Side-chain swaps in a minibinder against a DUF424 family protein

The target is a DUF424 family protein from the DPANN group.

Target sequence: MIVKVHSTPNGKLFAICDSDILGRVFEEKGRQLDLSSRFYQGEEMPEHELGKLLKDCYVINAVGKKSVAFLVRLKLIDDKNVMTIDNIPYAQCAISPL

Starting binder sequence: MRRVQINGLKIGEKVELHFDDPEVARDLASTTYDNYKIDKPEDFPFKIKIEYTKEGDKEKATVTIKRVK

A model of the two together, with the target as the first chain:
């Protein structure tokens, strides 16, 4: 998985995508997954390393079958709220006050 | 504090996200807009706002994503 990590005052922002879709653009009904954006231009990271870093997560934006499935397995995202654009699954979550 | 999926926000609910780097805030806001934009702008389900503040020589940003439809 390609992972870009940004520190924020409240934790880490993770921009995550599958390695085989980096640099591509998917579009459906006016909505877009633009994986050529600098937002996703991170580095390859193995699942075990990413799993450790995700314990301090503030925002997660994830695109792709492998990346989304991994986050569902960790229970960081709920599969019923996963969306698709051009059959590419994606999700975004954040920490919010009650 | 709770974790919320942006797609799971109910009408009237919002998240406020705080950044030390305004460029990261702009990238997040732009990416969120692209993910949810639709052919009719009046049907766009969120209000996305960036507010900038200065603390000394540093500029910080807050992104608000609110479900409106």
């Amino acid at each position: 998985m390609i992972v870009k990590v940004h520190s924020t005052p409240n934790g880490k922002l993770f921009a995550i995508c599958d390695s085989d879709i980096l640099g591509r653009v998917f579009e459906e009904k006016g909505r877009q997954l633009d994986l050529s954006s600098r937002f996703y231009q991170g580095e390859e990271m193995p699942e075990h390393e990413l799993g450790k870093l995700l314990k301090d997560c503030y925002v997660i934006n994830a695109v792709g079958k492998k990346s989304v499935a991994f986050l569902v397995r960790l229970k960081l995202i709920d599969d019923k709220n996963v969306m698709t654009i051009d059959n590419i699954p994606y999700a975004q979550c954040a920490i919010s006050p009650l | 504090m709770r974790r919320v999926q942006i797609n799971g926000l109910k009408i009237g609910e919002k998240v406020e996200l705080h950044f030390d780097d305004p460029e990261v805030a702009r990238d997040l806001a732009s990416t969120t807009y692209d993910n949810y934009k639709i052919d009719k702008p009046e049907d766009f389900p969120f209000k996305i706002k960036i507010e900038y503040t200065k603390e000394g020589d540093k500029e910080k940003a807050t992104v608000t994503i609110k479900r409106v439809k």

However plausible they look, the structures and binding effects described here are computed rather than measured.

Do the swaps D34N and K37R reduce the starting binder's affinity for the target? No, predicted affinity seems steady. Binder position 34, in the helix, keeps its backbone hydrogen bond to target Q32. In the following loop, arginine lies against target G30 as lysine does and adds a hydrogen bond to its backbone, while binder Q5 loses one to target N81. The starting design remains the incumbent, the best so far and the one each mutant is built from.

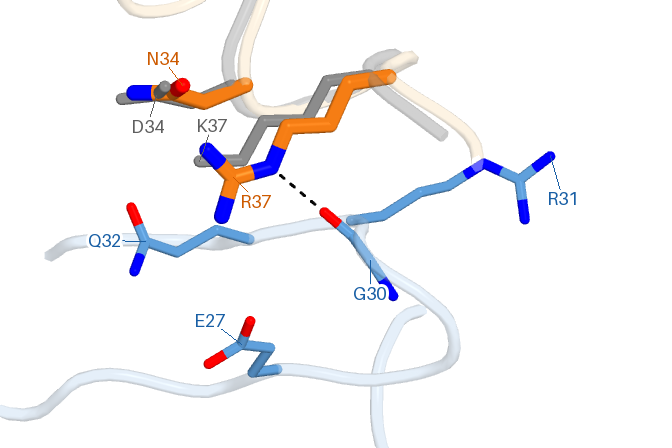
Binder swaps D34N and K37R near target G30, R31 and Q32, with old side chains gray, new ones orange and target residues blue. In every panel, a dashed line is a polar contact in that particular model; the text counts only contacts that most of the models share.

Does the N7V mutant lose affinity for the target? No, modelled affinity is preserved. This binder loop position trades a hydrogen bond to the backbone of target N81 for packing against that residue, and still touches target M83. Binder N35 also gains a hydrogen bond to target N61. The asparagine's bond appears replaceable, and the incumbent stays.

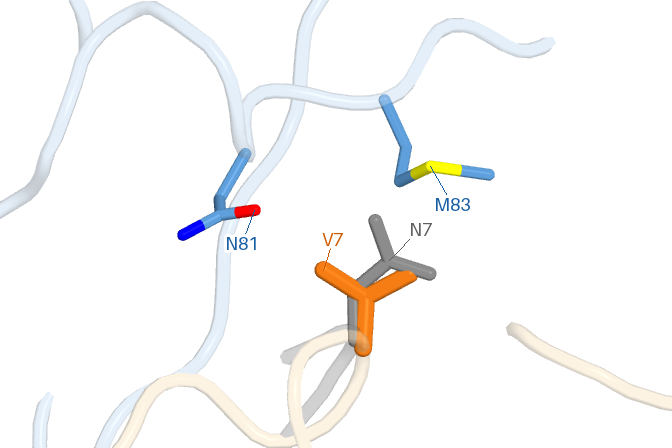
Binder swap N7V beside target N81 and M83.

Does D34N on its own make a better or a worse binder? Neither; it is predicted to stay comparable. The bond to target Q32 joins backbone to backbone, so it has no obvious need for a charged side chain. Binder L17 loses touch with target A94 at no evident cost. The swap is not kept.

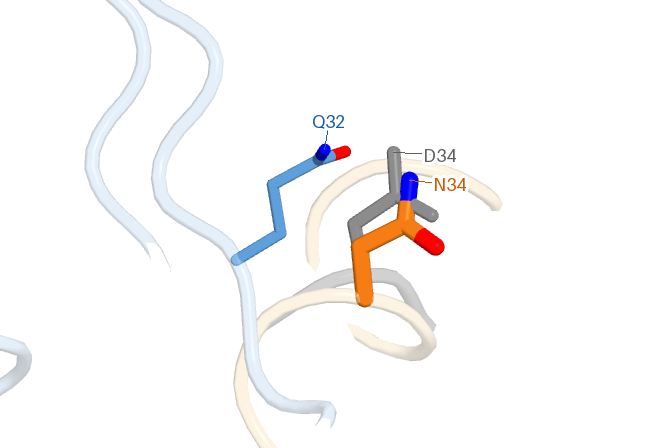
Binder swap D34N beside target Q32.

Briefly, what do R2Y and V24S do to binding? They impair it, by prediction. In the binder's first strand, tyrosine retains the backbone bond to target S96 and the contact with L98, and adds packing on S96. In the helix, serine still touches target H6 and now hydrogen-bonds to it, while binder L17 slips off target A94. The new bond may be poor compensation for valine's nonpolar bulk, but either swap could be responsible. Both are dropped.

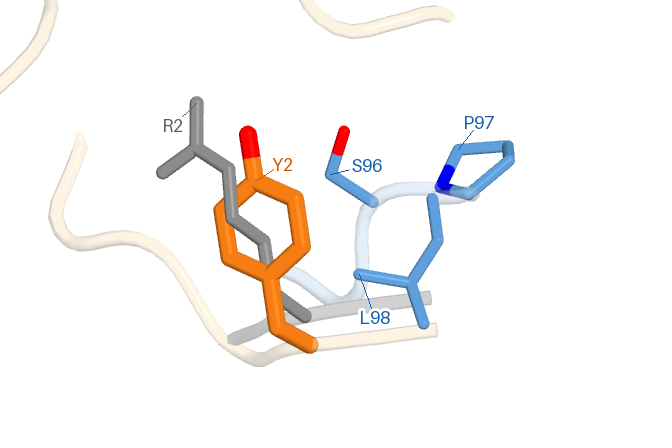
Binder swap R2Y beside target S96, P97 and L98.

Does N7S reduce the binder's affinity for the target? No, computed affinity seems unchanged. Serine, also small and polar, reproduces asparagine's hydrogen bond to the backbone of target N81 and its contact with target M83, although binder Y36 no longer reaches M83. The incumbent keeps N7.

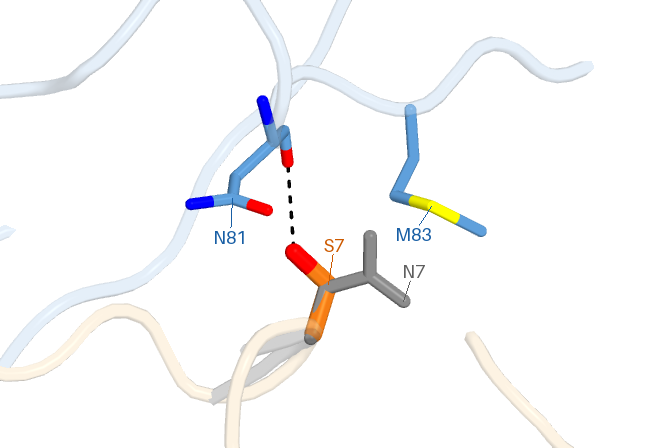
Binder swap N7S beside target N81 and M83.

Does the mutant with E16P and F19Y lose affinity for the target? Yes, a great deal of predicted affinity is lost. Both swaps lie in the binder's second strand. Proline keeps the backbone bond to target Y58 and adds contact with target P97, and tyrosine rests on target T8 and L13 as phenylalanine does. The losses fall elsewhere: binder H18 gives up its backbone bond to target Y58, and binder L17 and T31 part from target A94 and F39, respectively. Proline's constrained backbone or tyrosine's extra hydroxyl could be unseating the strand. Neither is kept.

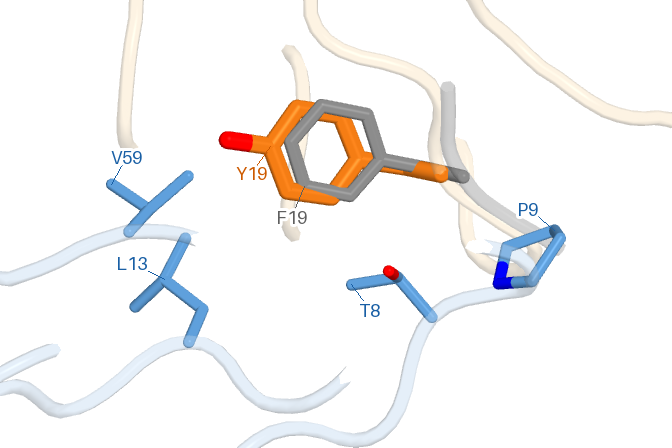
Binder swap F19Y among target T8, P9, L13 and V59.

Would Q5K with V15A turn this into a better or a worse binder? A worse one, as modelled. Glutamine in the first strand lies against target I77, D78 and N81 and hydrogen-bonds to the backbones of D78 and N81. Lysine forms a salt bridge with D78 and still touches N81, but lacks those bonds. In the second strand, alanine only grazes target S96, where valine packs. Lost fit at either site may outweigh the new charge pair, and the incumbent stands.

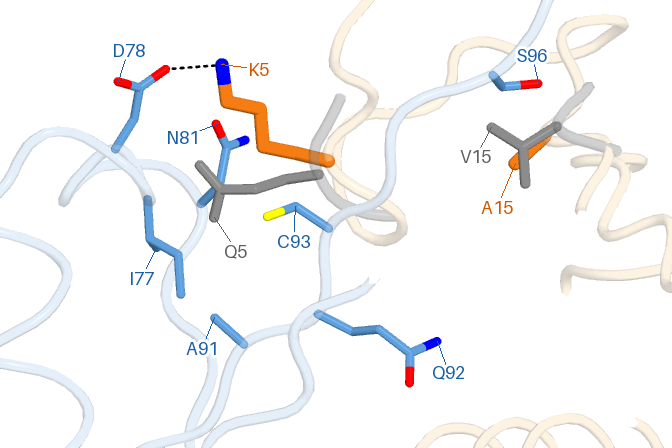
Binder swaps Q5K and V15A with target residues including I77, D78, N81 and S96.

In short, how do T32I and I50V affect binding? They improve predicted binding. Threonine in the binder's helix hydrogen-bonds to target Q92, whereas isoleucine makes no lasting target contact here, and binder N35 and Y36 bond to Q92 instead. Position 50, in the third strand, has no persistent contact before or after. Freeing Q92 for other partners may help, even though binder Q5 loses its bond to target N81 and binder T31 its packing on target Y40. An effect of I50V on the fold is also possible, so neither swap earns sole credit. This mutant becomes the incumbent.

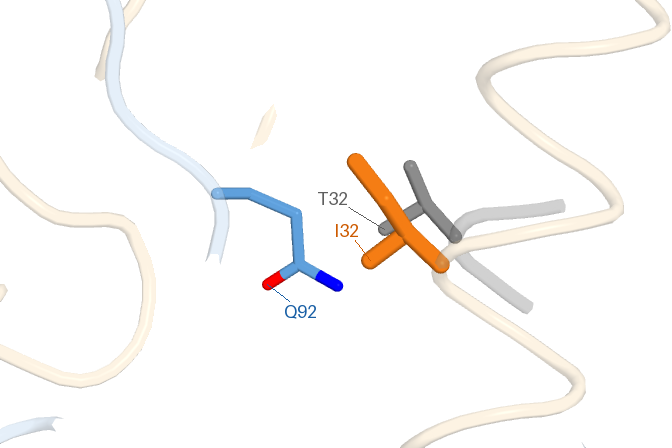
Binder swap T32I beside target Q92.

Does V24A reduce the new incumbent's affinity for the target? Yes, predicted affinity seems to decrease. Alanine at this helix position still touches target H6, and the contacts show no loss that explains the result. Since the mutant containing V24S also falls behind, valine's larger, branched side chain may fill this spot better. V24 stays.

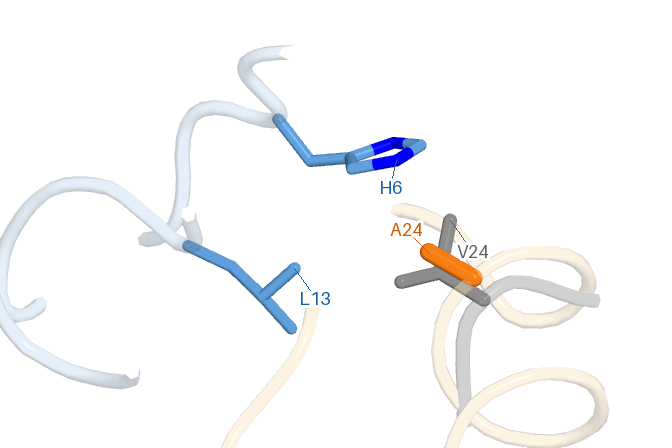
Binder swap V24A beside target H6 and L13.

Does the mutant with D20S and Y36F lose affinity? Yes, it loses computed affinity. Serine in the loop before the helix touches target P9 just as aspartate does. Phenylalanine in the helix settles against target M83 but has no hydroxyl to continue tyrosine's hydrogen bond to target Q92, and binder L28 leaves target L13. The missing bond is a plausible cause, though D20S may contribute. Both swaps are discarded.

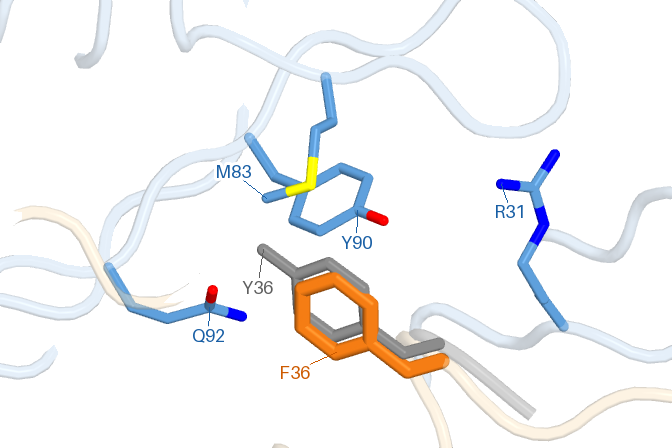
Binder swap Y36F among target R31, M83, Y90 and Q92.

Can you judge whether L17H with Y36F makes a better or a worse binder? A much worse binder is predicted. Leucine in the second strand sits against target Y58, V59 and A94, a largely nonpolar patch. Histidine hydrogen-bonds to Y58 but loses A94, and neighboring binder H18 loses its backbone bond to Y58. Phenylalanine again forfeits the bond to target Q92. The drop exceeds that of the other Y36F mutant, which suggests that a polar ring suits position 17 poorly, although L17H is not tested alone. The incumbent holds.

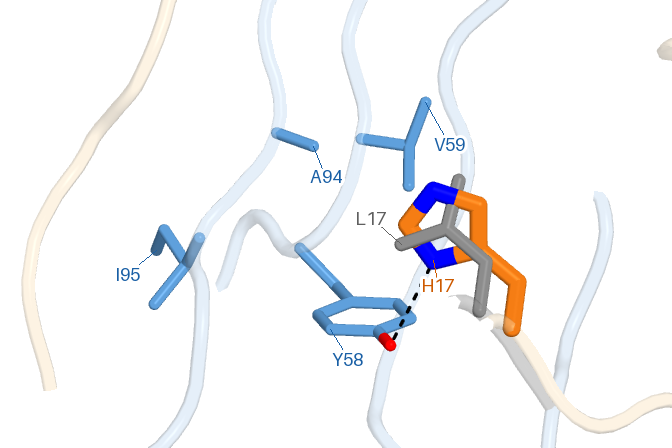
Binder swap L17H beside target Y58, V59, A94 and I95.

Briefly, what does T31I do to binding? It improves it in the prediction. The incumbent's threonine, in the helix, only brushes target F39, Y40 and N61, while isoleucine packs against both F39 and Y40. A larger hydrocarbon side chain probably covers these aromatic rings better, enough to offset lost contacts such as binder L17 with target A94 and binder L28 with target L13. T31I joins T32I and I50V in the incumbent.

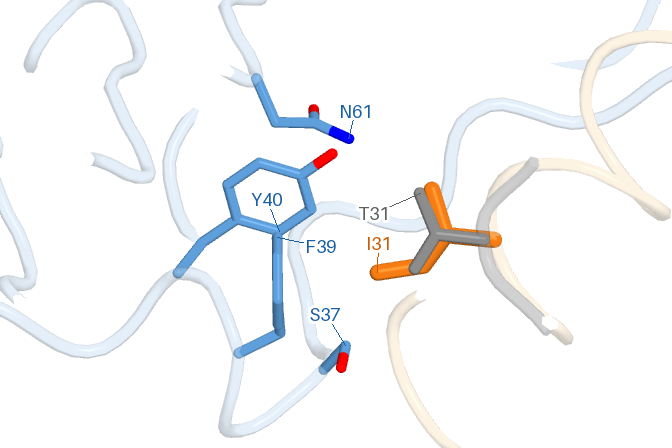
Binder swap T31I among target S37, F39, Y40 and N61.

Do R3L and Q5L reduce the binder's affinity for the target? Yes, modelled affinity seems to fall sharply. Both leucines broaden the first strand's packing, with position 3 adding target C57 and A94 and position 5 adding target C93. However, glutamine's hydrogen bond to the backbone of target D78 disappears, as does arginine's charge, and binder Y36 comes off target M83. Extra nonpolar contact apparently cannot replace what one or both polar residues supply. Neither swap is carried forward.

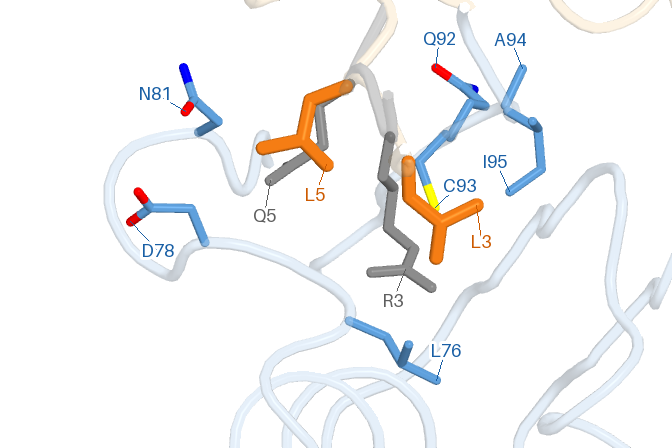
Binder swaps R3L and Q5L with target residues including L76, D78, N81, C93 and I95.

Does the L28F mutant lose affinity for the target? No, affinity is expected to hold. Leucine in the helix touches target F39, and the larger ring also reaches target L13 and V59. Binder H18 and I32 gain contact with target P9 and Q92, respectively, while binder F19 loses target T8. There seems to be room for the ring, but without a clear benefit the incumbent is unchanged.

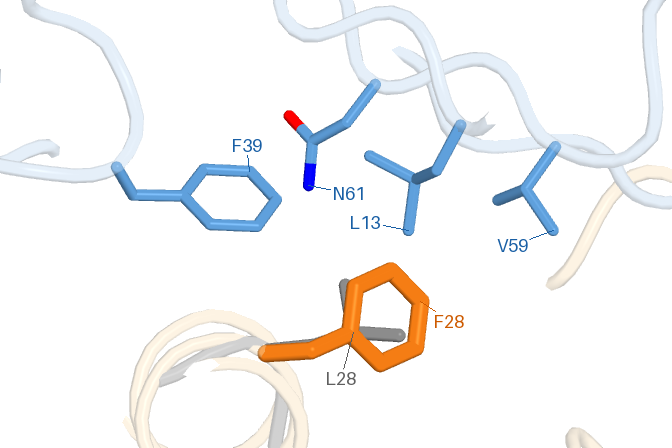
Binder swap L28F among target L13, F39, V59 and N61.

Is the binder better or worse with K37R alone? Neither; predicted binding stays comparable. Lysine's packing on target G30 gives way to a hydrogen bond from arginine to that residue's backbone. Either long, positive side chain appears to serve in this loop, and K37 remains.

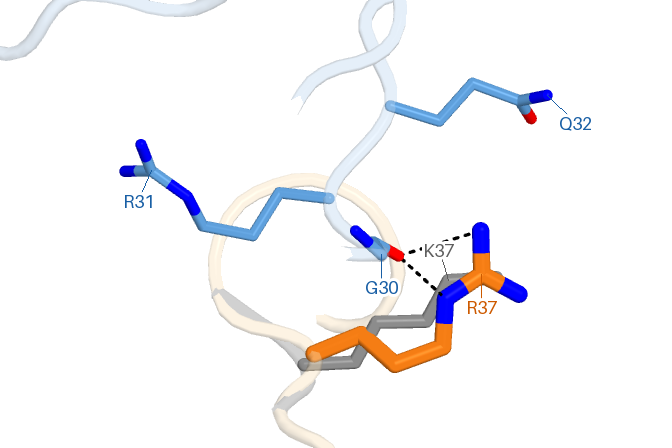
Binder swap K37R beside target G30, R31 and Q32.

In brief, what is the effect of H18N and D34N on binding? Essentially none is predicted. Asparagine at position 18, in the second strand, touches target P9 and hydrogen-bonds to target N10, perhaps making up for the lost backbone bond to target Y58. Position 34 once more keeps its backbone bond to target Q32. The incumbent stays as it is.

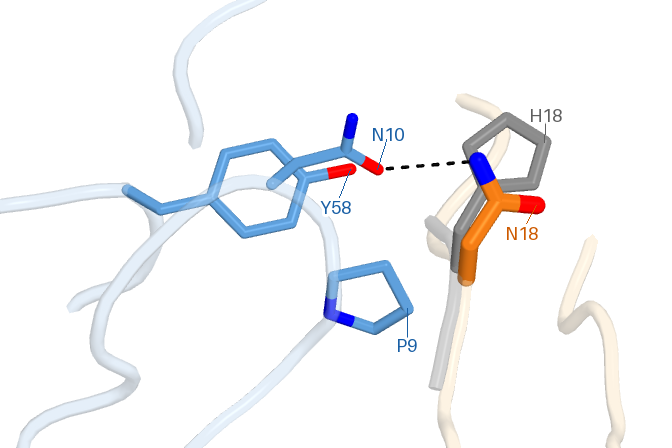
Binder swap H18N beside target P9, N10 and Y58.

Does R3I reduce the binder's affinity for the target? Yes, computed affinity seems to decline. Isoleucine touches target L76, C93 and I95 just as arginine does, so the contacts explain little, beyond binder M1 leaving target P97. Arginine's length or charge may matter in this strand, which would also fit the mutant containing R3L. R3 is retained.

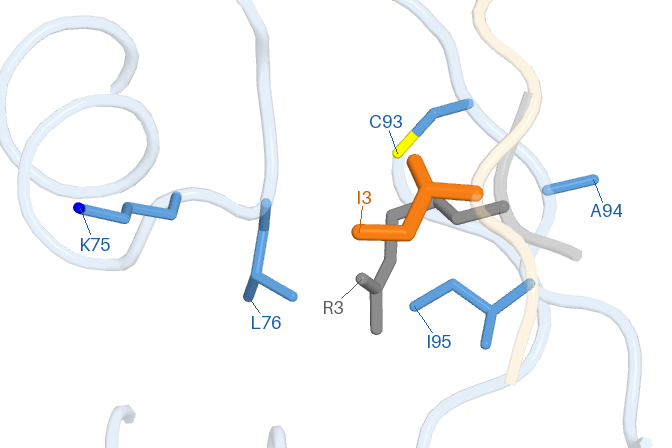
Binder swap R3I with target residues including L76, C93 and I95.

Does the D27Q mutant lose affinity for the target? No, predicted affinity is preserved. Glutamine in the helix keeps the contact with target F39 but loses aspartate's salt bridge to target R38, and binder E23 loses its bridge to R38 too. These charge pairs seem to contribute little, perhaps because water competes for them. The swap is not adopted.

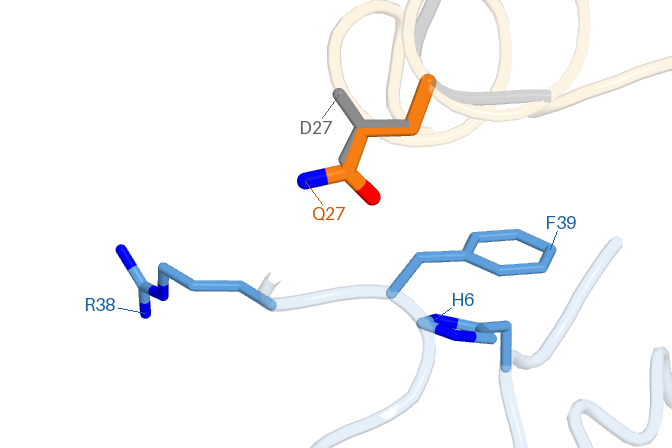
Binder swap D27Q beside target H6, R38 and F39.

Would you expect L17I with L28F to give a better or a worse binder? A better binder, by prediction. Isoleucine in the second strand keeps leucine's contacts with target Y58 and V59 and regains A94, while phenylalanine again extends from target F39 to L13 and V59. Binder V24 now reaches F39 as well, and binder D20 replaces F19 against target T8. Because L28F alone changes little, L17I appears to make the difference, either by itself or together with the ring. Its branched, strand-favoring side chain may fit this nonpolar patch more snugly. Both swaps are kept.

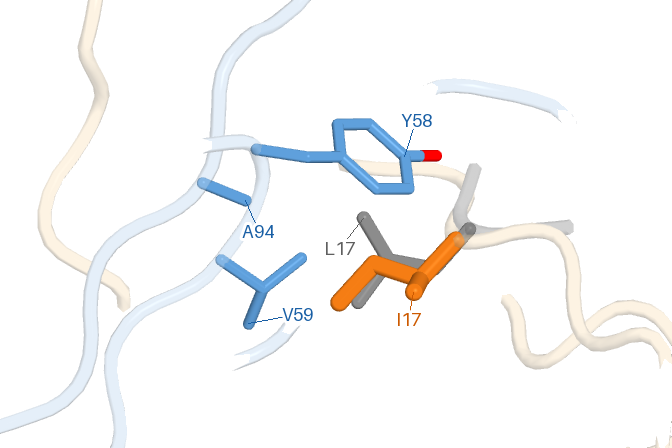
Binder swap L17I beside target Y58, V59 and A94.

The best design overall carries L17I, L28F, T31I, T32I and I50V. It is predicted to bind far better than the start, and its interface is modelled with confidence.

Final binder sequence: MRRVQINGLKIGEKVEIHFDDPEVARDFASIIYDNYKIDKPEDFPFKIKVEYTKEGDKEKATVTIKRVK

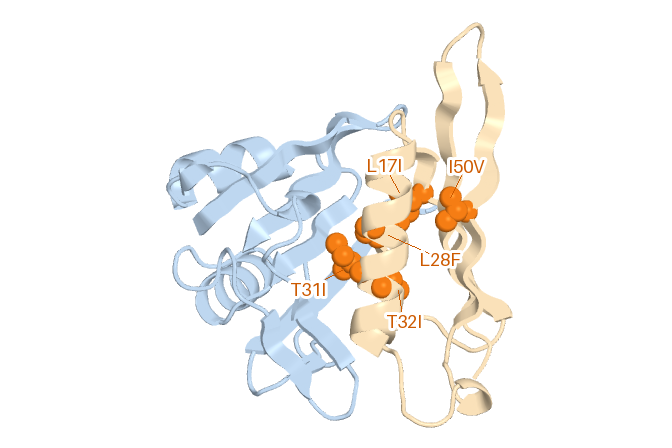
The whole final complex, with the target pale blue, the binder pale orange and the side chains that differ from the start as orange spheres.

Against this target, the predictions favor a framework of backbone hydrogen bonds with well-fitted nonpolar side chains alongside it. Binder R2, V4 and I6 pair with target S96, A94 and Q92, binder E16 and H18 bond to target Y58, and binder D34 pairs with target Q32. The clearest single gain is isoleucine at binder position 31, against target F39 and Y40. Also favored are isoleucine at 17 together with phenylalanine at 28, around target V59, and valine at 24, against target H6. I32 and V50 are supported only as a pair.

The predictions also favor keeping certain polar residues on the binder: R3 and, on the weaker evidence of paired swaps, Q5 for the backbone of target D78 and Y36 for target Q92. Binder positions 7, 18, 27, 34 and 37 tolerate the swaps tried, with no clear gain. The computed results argue against shrinking V24 or making position 3 aliphatic, and, less directly, against histidine at 17 or proline at 16 combined with tyrosine at 19. An added contact or salt bridge is not by itself a sign of stronger predicted binding.